A small helical binder on an OB domain, edit by edit

Today's target is an OB domain-containing protein from Asteraceae, and the sequence shown may be just one domain of it. OB folds are small barrels built from strands, and many members of the family bind nucleic acids. The target chain reads: MDYSLAALKLLCVQLKAARATNDSSQSSISLGPILFQRAWLQGVVISLPSTNGGTGRFLVDDGTGVVELSLSRDFLNRDWKLGAYVMVVGGCSIRQDDLPLIKVHKIVDLSGFPHREAM

The binder is a minibinder of 66 residues, built mostly from helices, and it started out as: NDYDEEIIIIILEQERTGVEEFGIPPSANLMDQLKEYVKKTKNPKVKKAYAELEKAVKEYEKEQNQ

The predicted pose of the binder on its target:
Amino acid sequence: MDYSLAALKLLCVQLKAARATNDSSQSSISLGPILFQRAWLQGVVISLPSTNGGTGRFLVDDGTGVVELSLSRDFLNRDWKLGAYVMVVGGCSIRQDDLPLIKVHKIVDLSGFPHREAM
Amino acid sequence: NDYDEEIIIIILEQERTGVEEFGIPPSANLMDQLKEYVKKTKNPKVKKAYAELEKAVKEYEKEQNQ
């Protein structure tokens, strides 16, 4: 029951191409014929809320686009670094006038895995 | 509907990689949606990509069930 939500491994450009299936809430989203509510993506941290007195946005760029992360206080208390390579899983929201938003359920720093940086 | 078929093939391949590299299988809901699409298509590349995902998921499940 708890995992009725689909999670789909995506690139940011695919999430940008997806469509919300209702009034832009995060209930469900379609990419072609597939409905999903969560995304799994990986990318580089290009902005953090902890700088400038906590007014920044947590942004991730996977080379195809950018998404914003919404993290709980427990995740934000970790020492995140600009340039870190992260894996993120979370609920998706498509915003008409802003970047797609991911409500983070899981985030992992992959910077210690050298193969991720051999692009 | 070539655009949809390309999207589905990419999804199938990305999900297979997720299972094989990270041990994260598709949810039951996602698998059901993919299966329903695959029943309707005549495209052998879609059917092959689905079969490869299904095999990867079954191998993952065997490893978990000892």

A word of caution before any chemistry: both the structures and the outcomes in this talk were computed by a prediction model, not measured, and real binding may look quite different.

The site has two parts. One is a loop near the start of the target, L5 through L11, which is mostly greasy but carries a positive charge at K9. The other is a set of strand residues, chiefly L31, I34, L35, F36, W40 and Q42, with G32 and P33 in a loop between the first two. The binder laid two helices across this surface. From helix 1, I7, I8 and I11 covered the target's L31, P33, I34 and L8, while Q14 and E15 hydrogen-bonded to the backbone of K9. Further along, F22 and I24 sat against W40. From helix 2, L30 rested on A6 and L8, Q33 lay over I34 and L35, L34 touched I34, and Y37 met P33.

The first mutant carried three edits, I24V + L30E + Q33K. In the starting design, I24 packed against the target's W40, L30 sat on A6 and L8, and Q33 covered I34 and L35 while its side chain hydrogen-bonded to the backbone of L35. Together the edits were predicted to be severely harmful, and the starting design remained the current lead. The model could no longer place the binder with confidence, so there were no new contacts to read. Charges set against a largely greasy surface may be part of the reason, but the three edits can't be separated here.

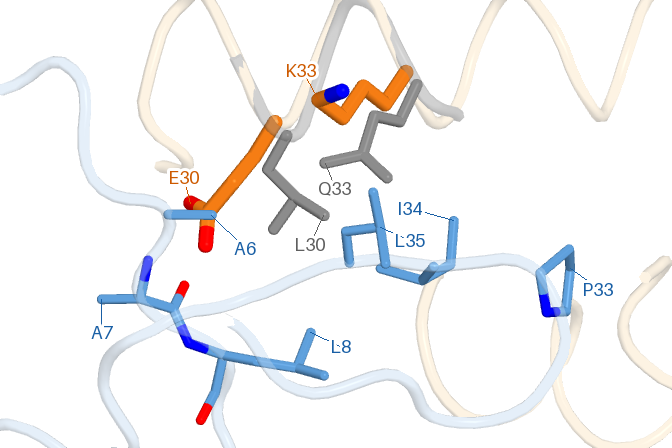
L30E and Q33K in close-up, with the old side chains gray, the new ones orange and the target's A6, A7, L8, P33, I34 and L35 blue, the mutant laid onto the earlier design's pose. In every panel, a dashed line is a polar contact in that particular model; only those that persist from model to model count as bonds in the text.

The second mutant was G18M. G18 is in helix 1, where it only grazed the target's K9 and W40. The edit was predicted to be harmful, and the lead stayed put. Confidence in the pose was lost again. Methionine is far larger than glycine, so a likely reason is that there was little room for a side chain at this point.

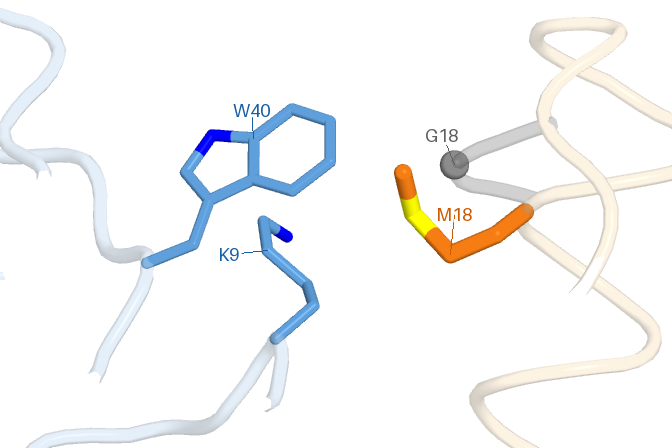
G18M in close-up, with the target's K9 and W40.

Then came Q33Y, in helix 2. The glutamine it replaced packed on the target's I34 and L35 and hydrogen-bonded to the backbone of L35. Tyrosine here was predicted to be strongly harmful, and the edit was dropped. No trustworthy pose came back. Tyrosine is polar at its tip but much bulkier than glutamine, and that bulk probably did not fit.

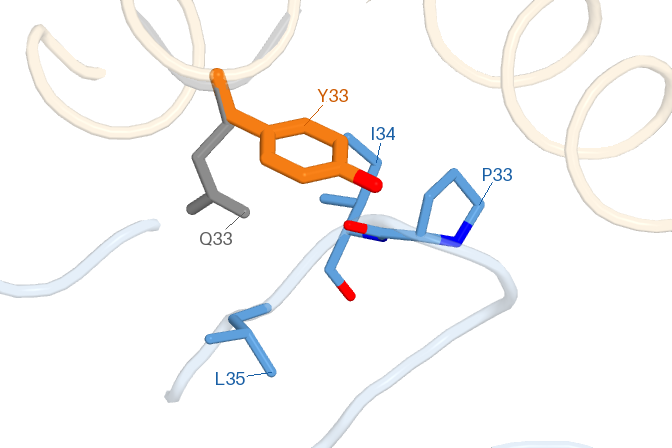
Q33Y in close-up, laid onto the earlier design's pose, with the target's P33, I34 and L35.

The next mutant was Q14V, in helix 1. The binder's Q14 packed on K9, hydrogen-bonded to that residue's backbone, and also hydrogen-bonded to the target's own Q14. The edit was predicted to be harmless, with no real change either way, so the lead was kept as it was. Valine gave up the hydrogen bonds but packed on the target's K9, L10 and L11. It looks like an even trade, polar contacts for greasy ones.

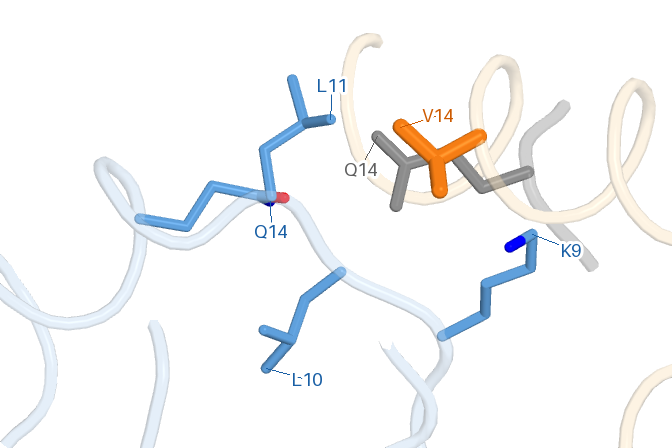
Q14V in close-up, with the target's K9, L10, L11 and Q14.

A28P put a proline at the beginning of helix 2. The alanine there had no steady contact with the target. This edit was predicted to be helpful, and it became part of the current lead. The proline didn't touch the target either, though nearby N29 now reached A6, and I7 reached G32. Proline is well tolerated in the first turn of a helix and stiffens the chain, so the benefit may have come from a steadier binder.

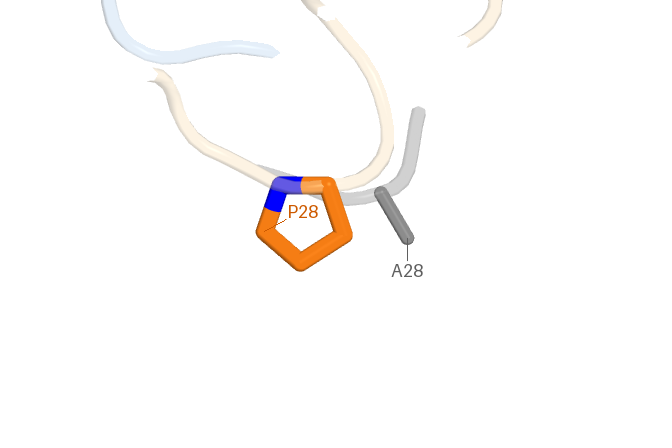
A28P in close-up, with no target residue near enough to be drawn.

With that proline in place, the next mutant was E15Y. E15, in helix 1, used its side chain to hydrogen-bond to the backbone of the target's K9. The prediction was strongly harmful, and the lead did not change. The model gave no pose worth reading. Tyrosine is much larger than glutamate, and the likeliest problem is its size.

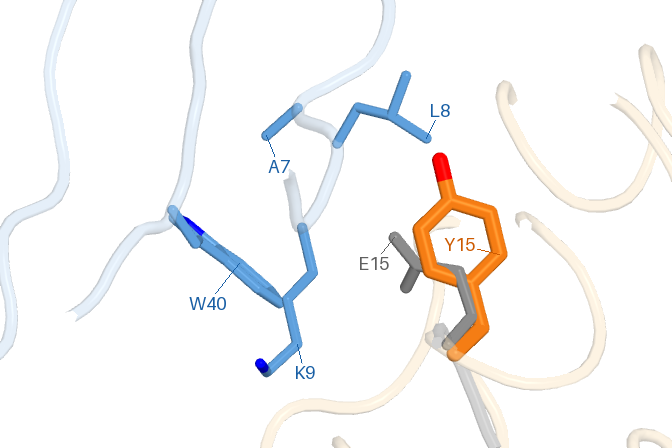
E15Y in close-up, laid onto the earlier design's pose, with the target's A7, L8, K9 and W40.

I7T followed, near the start of helix 1. In the lead, I7 packed on the target's L31 and G32. Threonine was predicted to be harmful here, and the isoleucine stayed. The new side chain still met L31 but lost G32. Threonine is smaller and more polar than isoleucine, so it probably covered this greasy patch less well.

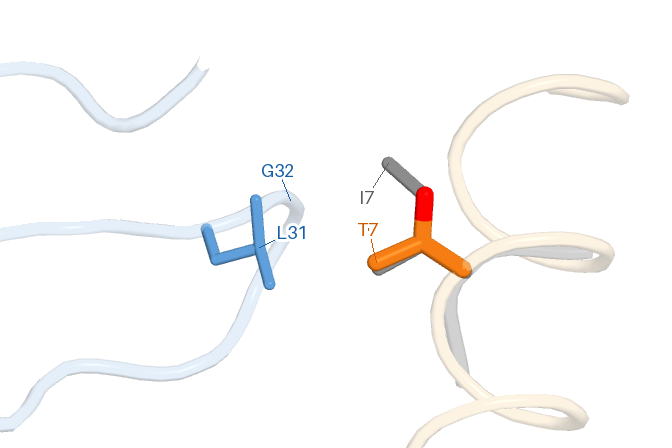
I7T in close-up, with the target's L31 and G32.

G18E returned to the glycine in helix 1, which in the lead lightly brushed the target's K9. On paper, a negative charge next to a lysine sounds attractive. Even so, the edit was predicted to be strongly harmful, and it was not kept. The glutamate did form a salt bridge with K9, but the whole pose shifted: Q14 and E15 both lost their hydrogen bonds to the backbone of K9, and I11 came away from L8. One new charge pair apparently did not make up for that disturbance.

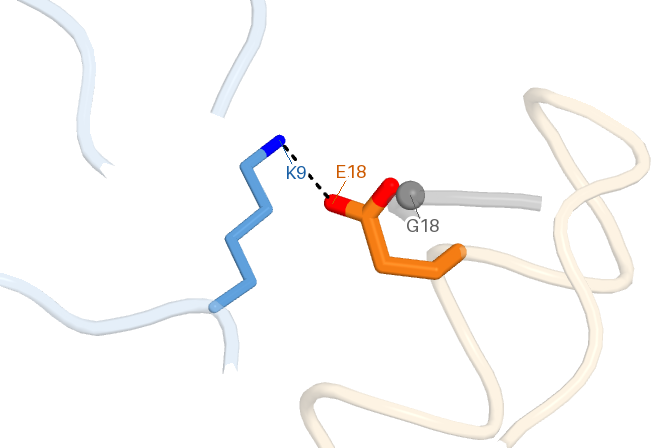
G18E in close-up, with the target's K9.

Q33E changed a side chain while barely changing its size. Q33 was still packing on the target's I34 and L35 and hydrogen-bonding to the backbone of L35. Was glutamate close enough? It was predicted to be strongly harmful, and the glutamine remained in the lead. The pose was not confident. Since the two side chains are nearly the same size, the likely culprit is the negative charge.

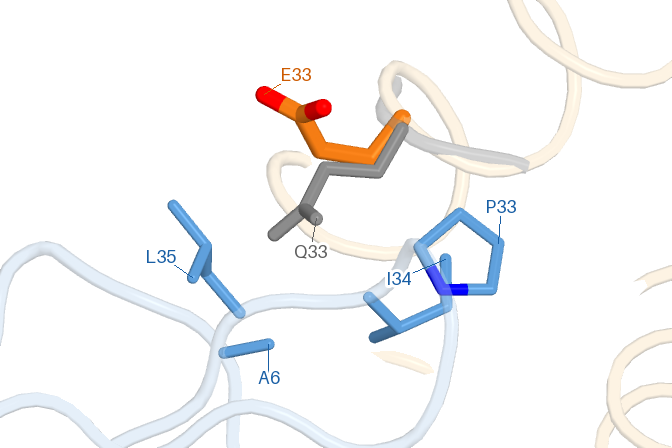
Q33E in close-up, laid onto the earlier design's pose, with the target's A6, P33, I34 and L35.

E15Q made the opposite swap, acid to amide, in helix 1, where E15 hydrogen-bonded to the backbone of the target's K9. This one was predicted to be helpful, and it joined the proline in the lead. The new Q15 kept that hydrogen bond and also packed on K9. Its neighbor Q14 now packed on K9 and L11 and hydrogen-bonded to K9 itself rather than to its backbone, while I7 lost G32 and I11 lost L8. Glutamine keeps the size and polarity of glutamate without the charge, which seems to suit this spot, although the mixed contacts don't fully explain the gain.

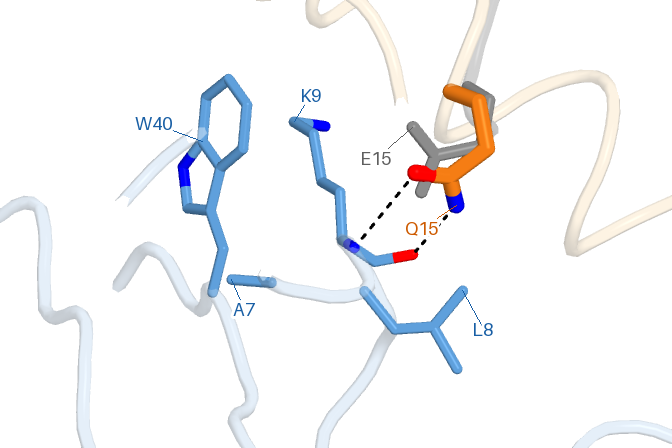
E15Q in close-up, with the target's A7, L8, K9 and W40.

I8G stripped a side chain from the middle of the helix 1 contact. I8 packed on the target's P33 and I34. The loss was predicted to be strongly harmful, and the lead kept its isoleucine. No confident pose survived. Glycine has no side chain to cover those two greasy residues, which is probably reason enough.

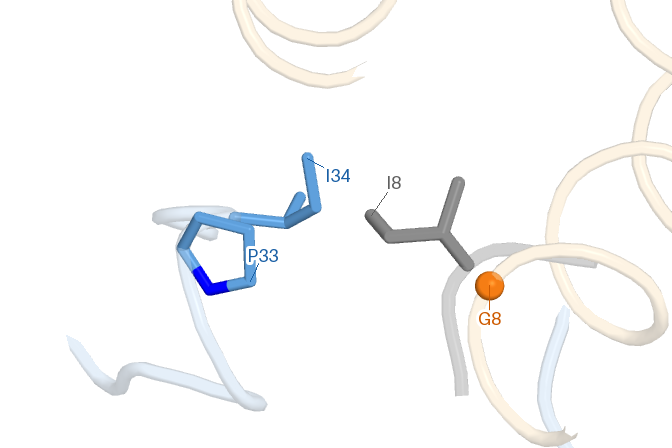
I8G in close-up, with the target's P33 and I34.

Another triple mutant came next, I8R + I11A + L30K. In the lead, I8 lay on the target's P33 and I34, I11 on L31 and I34, and L30 on L8. As a set, the edits were predicted to be severely harmful, and none was carried forward. The model could not settle on a pose. Two greasy side chains had become positively charged and a third had shrunk, all facing a greasy surface, but the set doesn't show which edit mattered most.

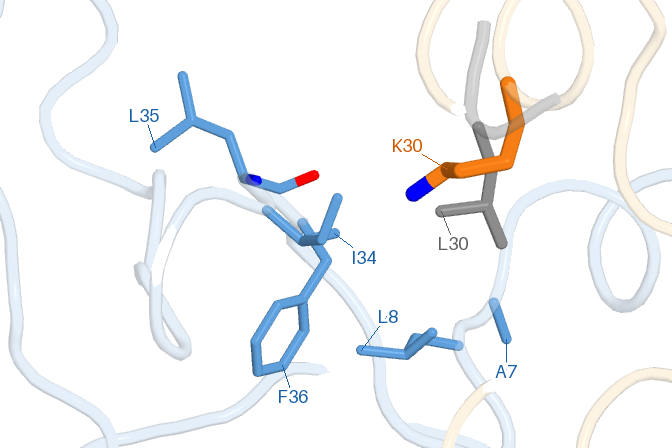
L30K in close-up, laid onto the earlier design's pose, with the target's A7, L8, I34, L35 and F36.

L30Y changed that same helix 2 leucine by itself, again starting from its contact with the target's L8. It was predicted to be helpful, and tyrosine entered the lead. Y30 packed on A6, A7, L8 and F36, and its side chain hydrogen-bonded to the backbone of A6. Q15 also picked up contact with L8. A large aromatic ring with a polar tip probably suits this spot because it can do both jobs.

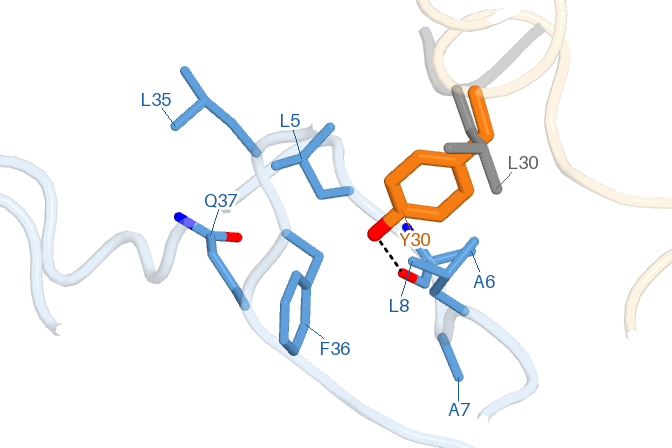
L30Y in close-up, with the target's L5, A6, A7, L8, L35, F36 and Q37.

The next mutant combined I8V + T17S + L34F. I8 packed on the target's P33 and I34, T17 hydrogen-bonded to K9, and L34, in helix 2, packed on I34. The trio was predicted to be helpful, and all three edits went into the lead. V8 kept P33 but let go of I34, S17 only skimmed K9, and F34 held on to I34. Elsewhere, I7 regained G32, I11 regained L8, and Q14 reached L10. The larger aromatic ring at 34 may have helped, but nothing here isolates it from the other two edits.

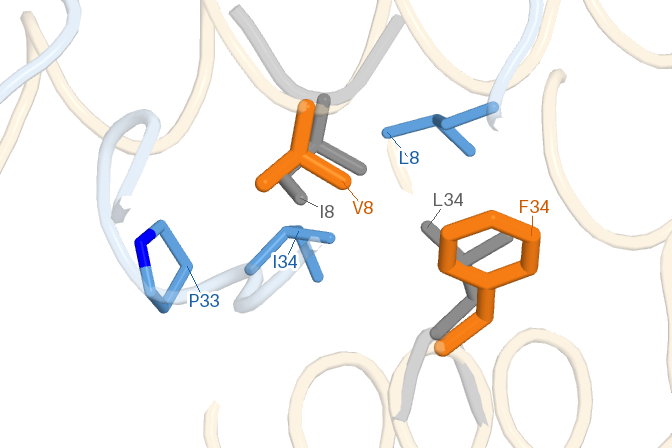
I8V and L34F in close-up, with the target's L8, P33 and I34.

Then came I10Q + Y30M + Q33S. I10 packed on the target's Q14. Y30 covered L5, A6, A7, L8 and F36 and hydrogen-bonded to the backbone of A6. Q33 had its usual packing on I34 and L35 and its hydrogen bond to the backbone of L35. The combination was predicted to be strongly harmful, and the lead stood. M30 kept only L8, S33 held nothing steadily, and Q10 scarcely met the target's Q14. The shorter serine and the loss of the aromatic ring both plausibly contributed, in shares that can't be told apart.

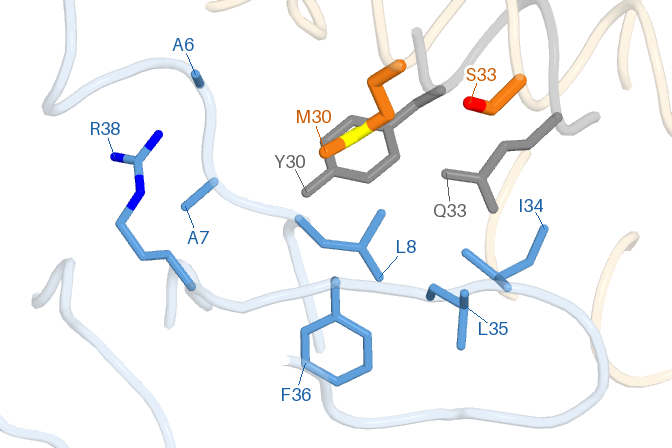
Y30M and Q33S in close-up, with the target's A6, A7, L8, I34, L35, F36 and R38.

S27P set a second proline directly before P28, in the loop leading into helix 2. S27 had only a glancing contact with the target's A6. The edit was predicted to be harmful, and the serine was retained. P27 did pack on A6, and F34 gained L8, but Q14 lost L10 and N29 lost L5. These small exchanges don't clearly explain the result.

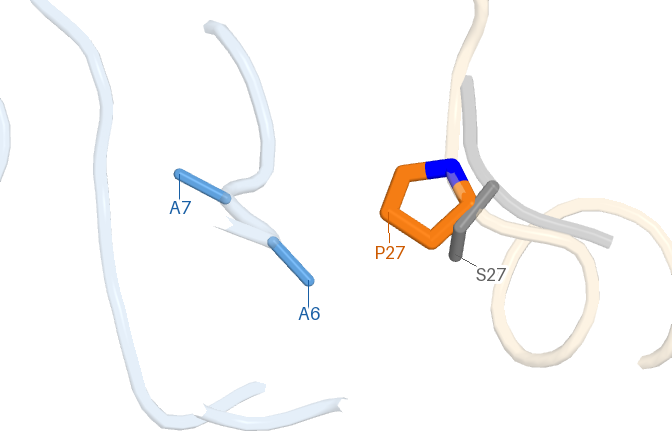
S27P in close-up, with the target's A6 and A7.

Q15Y + F22L + Q33M touched three contact positions at once. Q15 packed on the target's L8 and K9 and hydrogen-bonded to the backbone of K9, F22 packed on W40 and Q42, and Q33 held I34 and L35 as before. The prediction was strongly harmful, and the lead was unchanged. There was no confident pose to interpret. Tyrosine's bulk at 15 is a reasonable suspect, given the earlier single edit there, but the other two changes may have added to the damage.

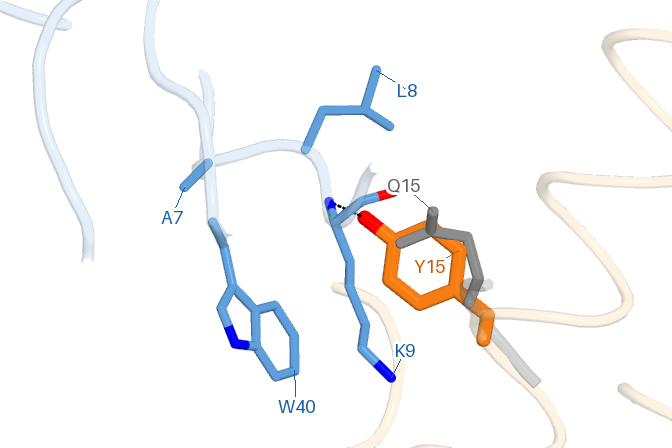
Q15Y in close-up, with the target's A7, L8, K9 and W40.

Q33M then stood alone, against the same glutamine with its packing on the target's I34 and L35 and its hydrogen bond to the backbone of L35. It was predicted to be harmful, though not as severely as the triple, and the glutamine stayed. M33 still packed on I34 and L35, but the hydrogen bond was gone. I10 also lost the target's Q14, and the binder's Q14 lost L10. The missing polar contact is the likeliest reason, since the greasy packing survived.

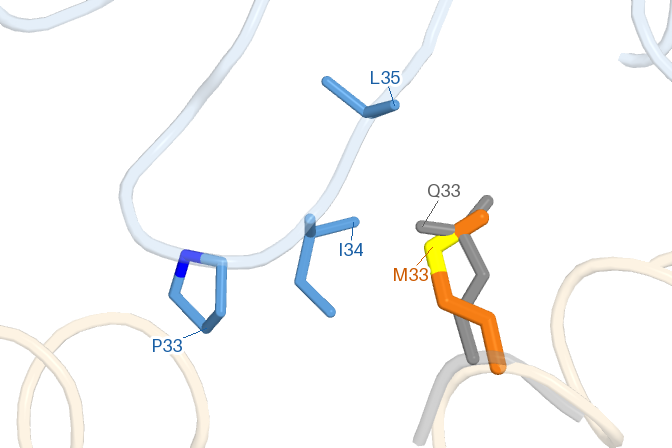
Q33M in close-up, with the target's P33, I34 and L35.

That leaves the lead formed by I8V + T17S + L34F as the overall best. It also carries A28P, E15Q and L30Y, and it was predicted to be far better than the starting design, with a confident interface. Its sequence is: NDYDEEIVIIILEQQRSGVEEFGIPPSPNYMDQFKEYVKKTKNPKVKKAYAELEKAVKEYEKEQNQ

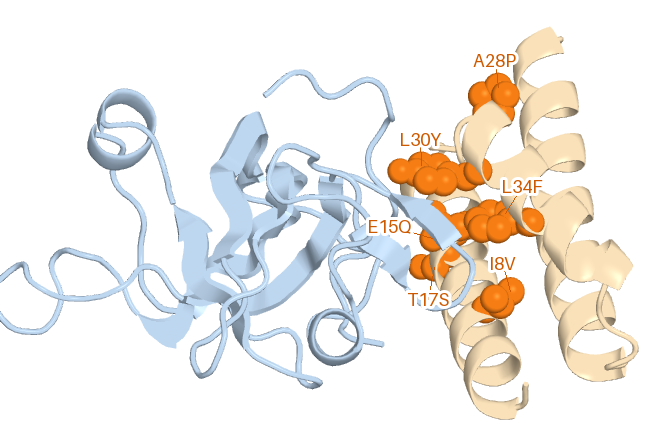
The whole final complex, with the target pale blue, the binder pale orange and the side chains that differ from the start shown as orange spheres.

So what does this target want from a binder? The predictions favor a greasy face on helix 1. Position 7 wants isoleucine rather than threonine, to cover the target's L31 and G32. Position 8 needs a real greasy side chain over P33: glycine failed there, while valine was accepted as part of a helpful trio. I11 and F22 look like anchors too, but they were only edited in company, so the evidence is weaker.

Around K9, size and charge need care. Position 15 favored neutral glutamine over glutamate, and tyrosine did badly there. Position 14 tolerated either glutamine or valine in the starting design. Position 18 is best left as glycine, since both methionine and glutamate were predicted to hurt, the latter despite its salt bridge.

On helix 2, position 30 favored tyrosine, which fills the pocket of contacts from L5 to L8 and F36. Position 33 is the strictest of all: it wants glutamine, which packs on I34 and L35 and also hydrogen-bonds to the backbone of L35. Tyrosine, glutamate and methionine each fell short on their own, and lysine and serine appeared only in failed combinations. Phenylalanine at 34 is promising but was never tested alone. Proline was favored at 28 but not at 27. Above all, the predictions advise against putting charge on the greasy patches, crowding the glycine, or giving up the hydrogen bond from Q33.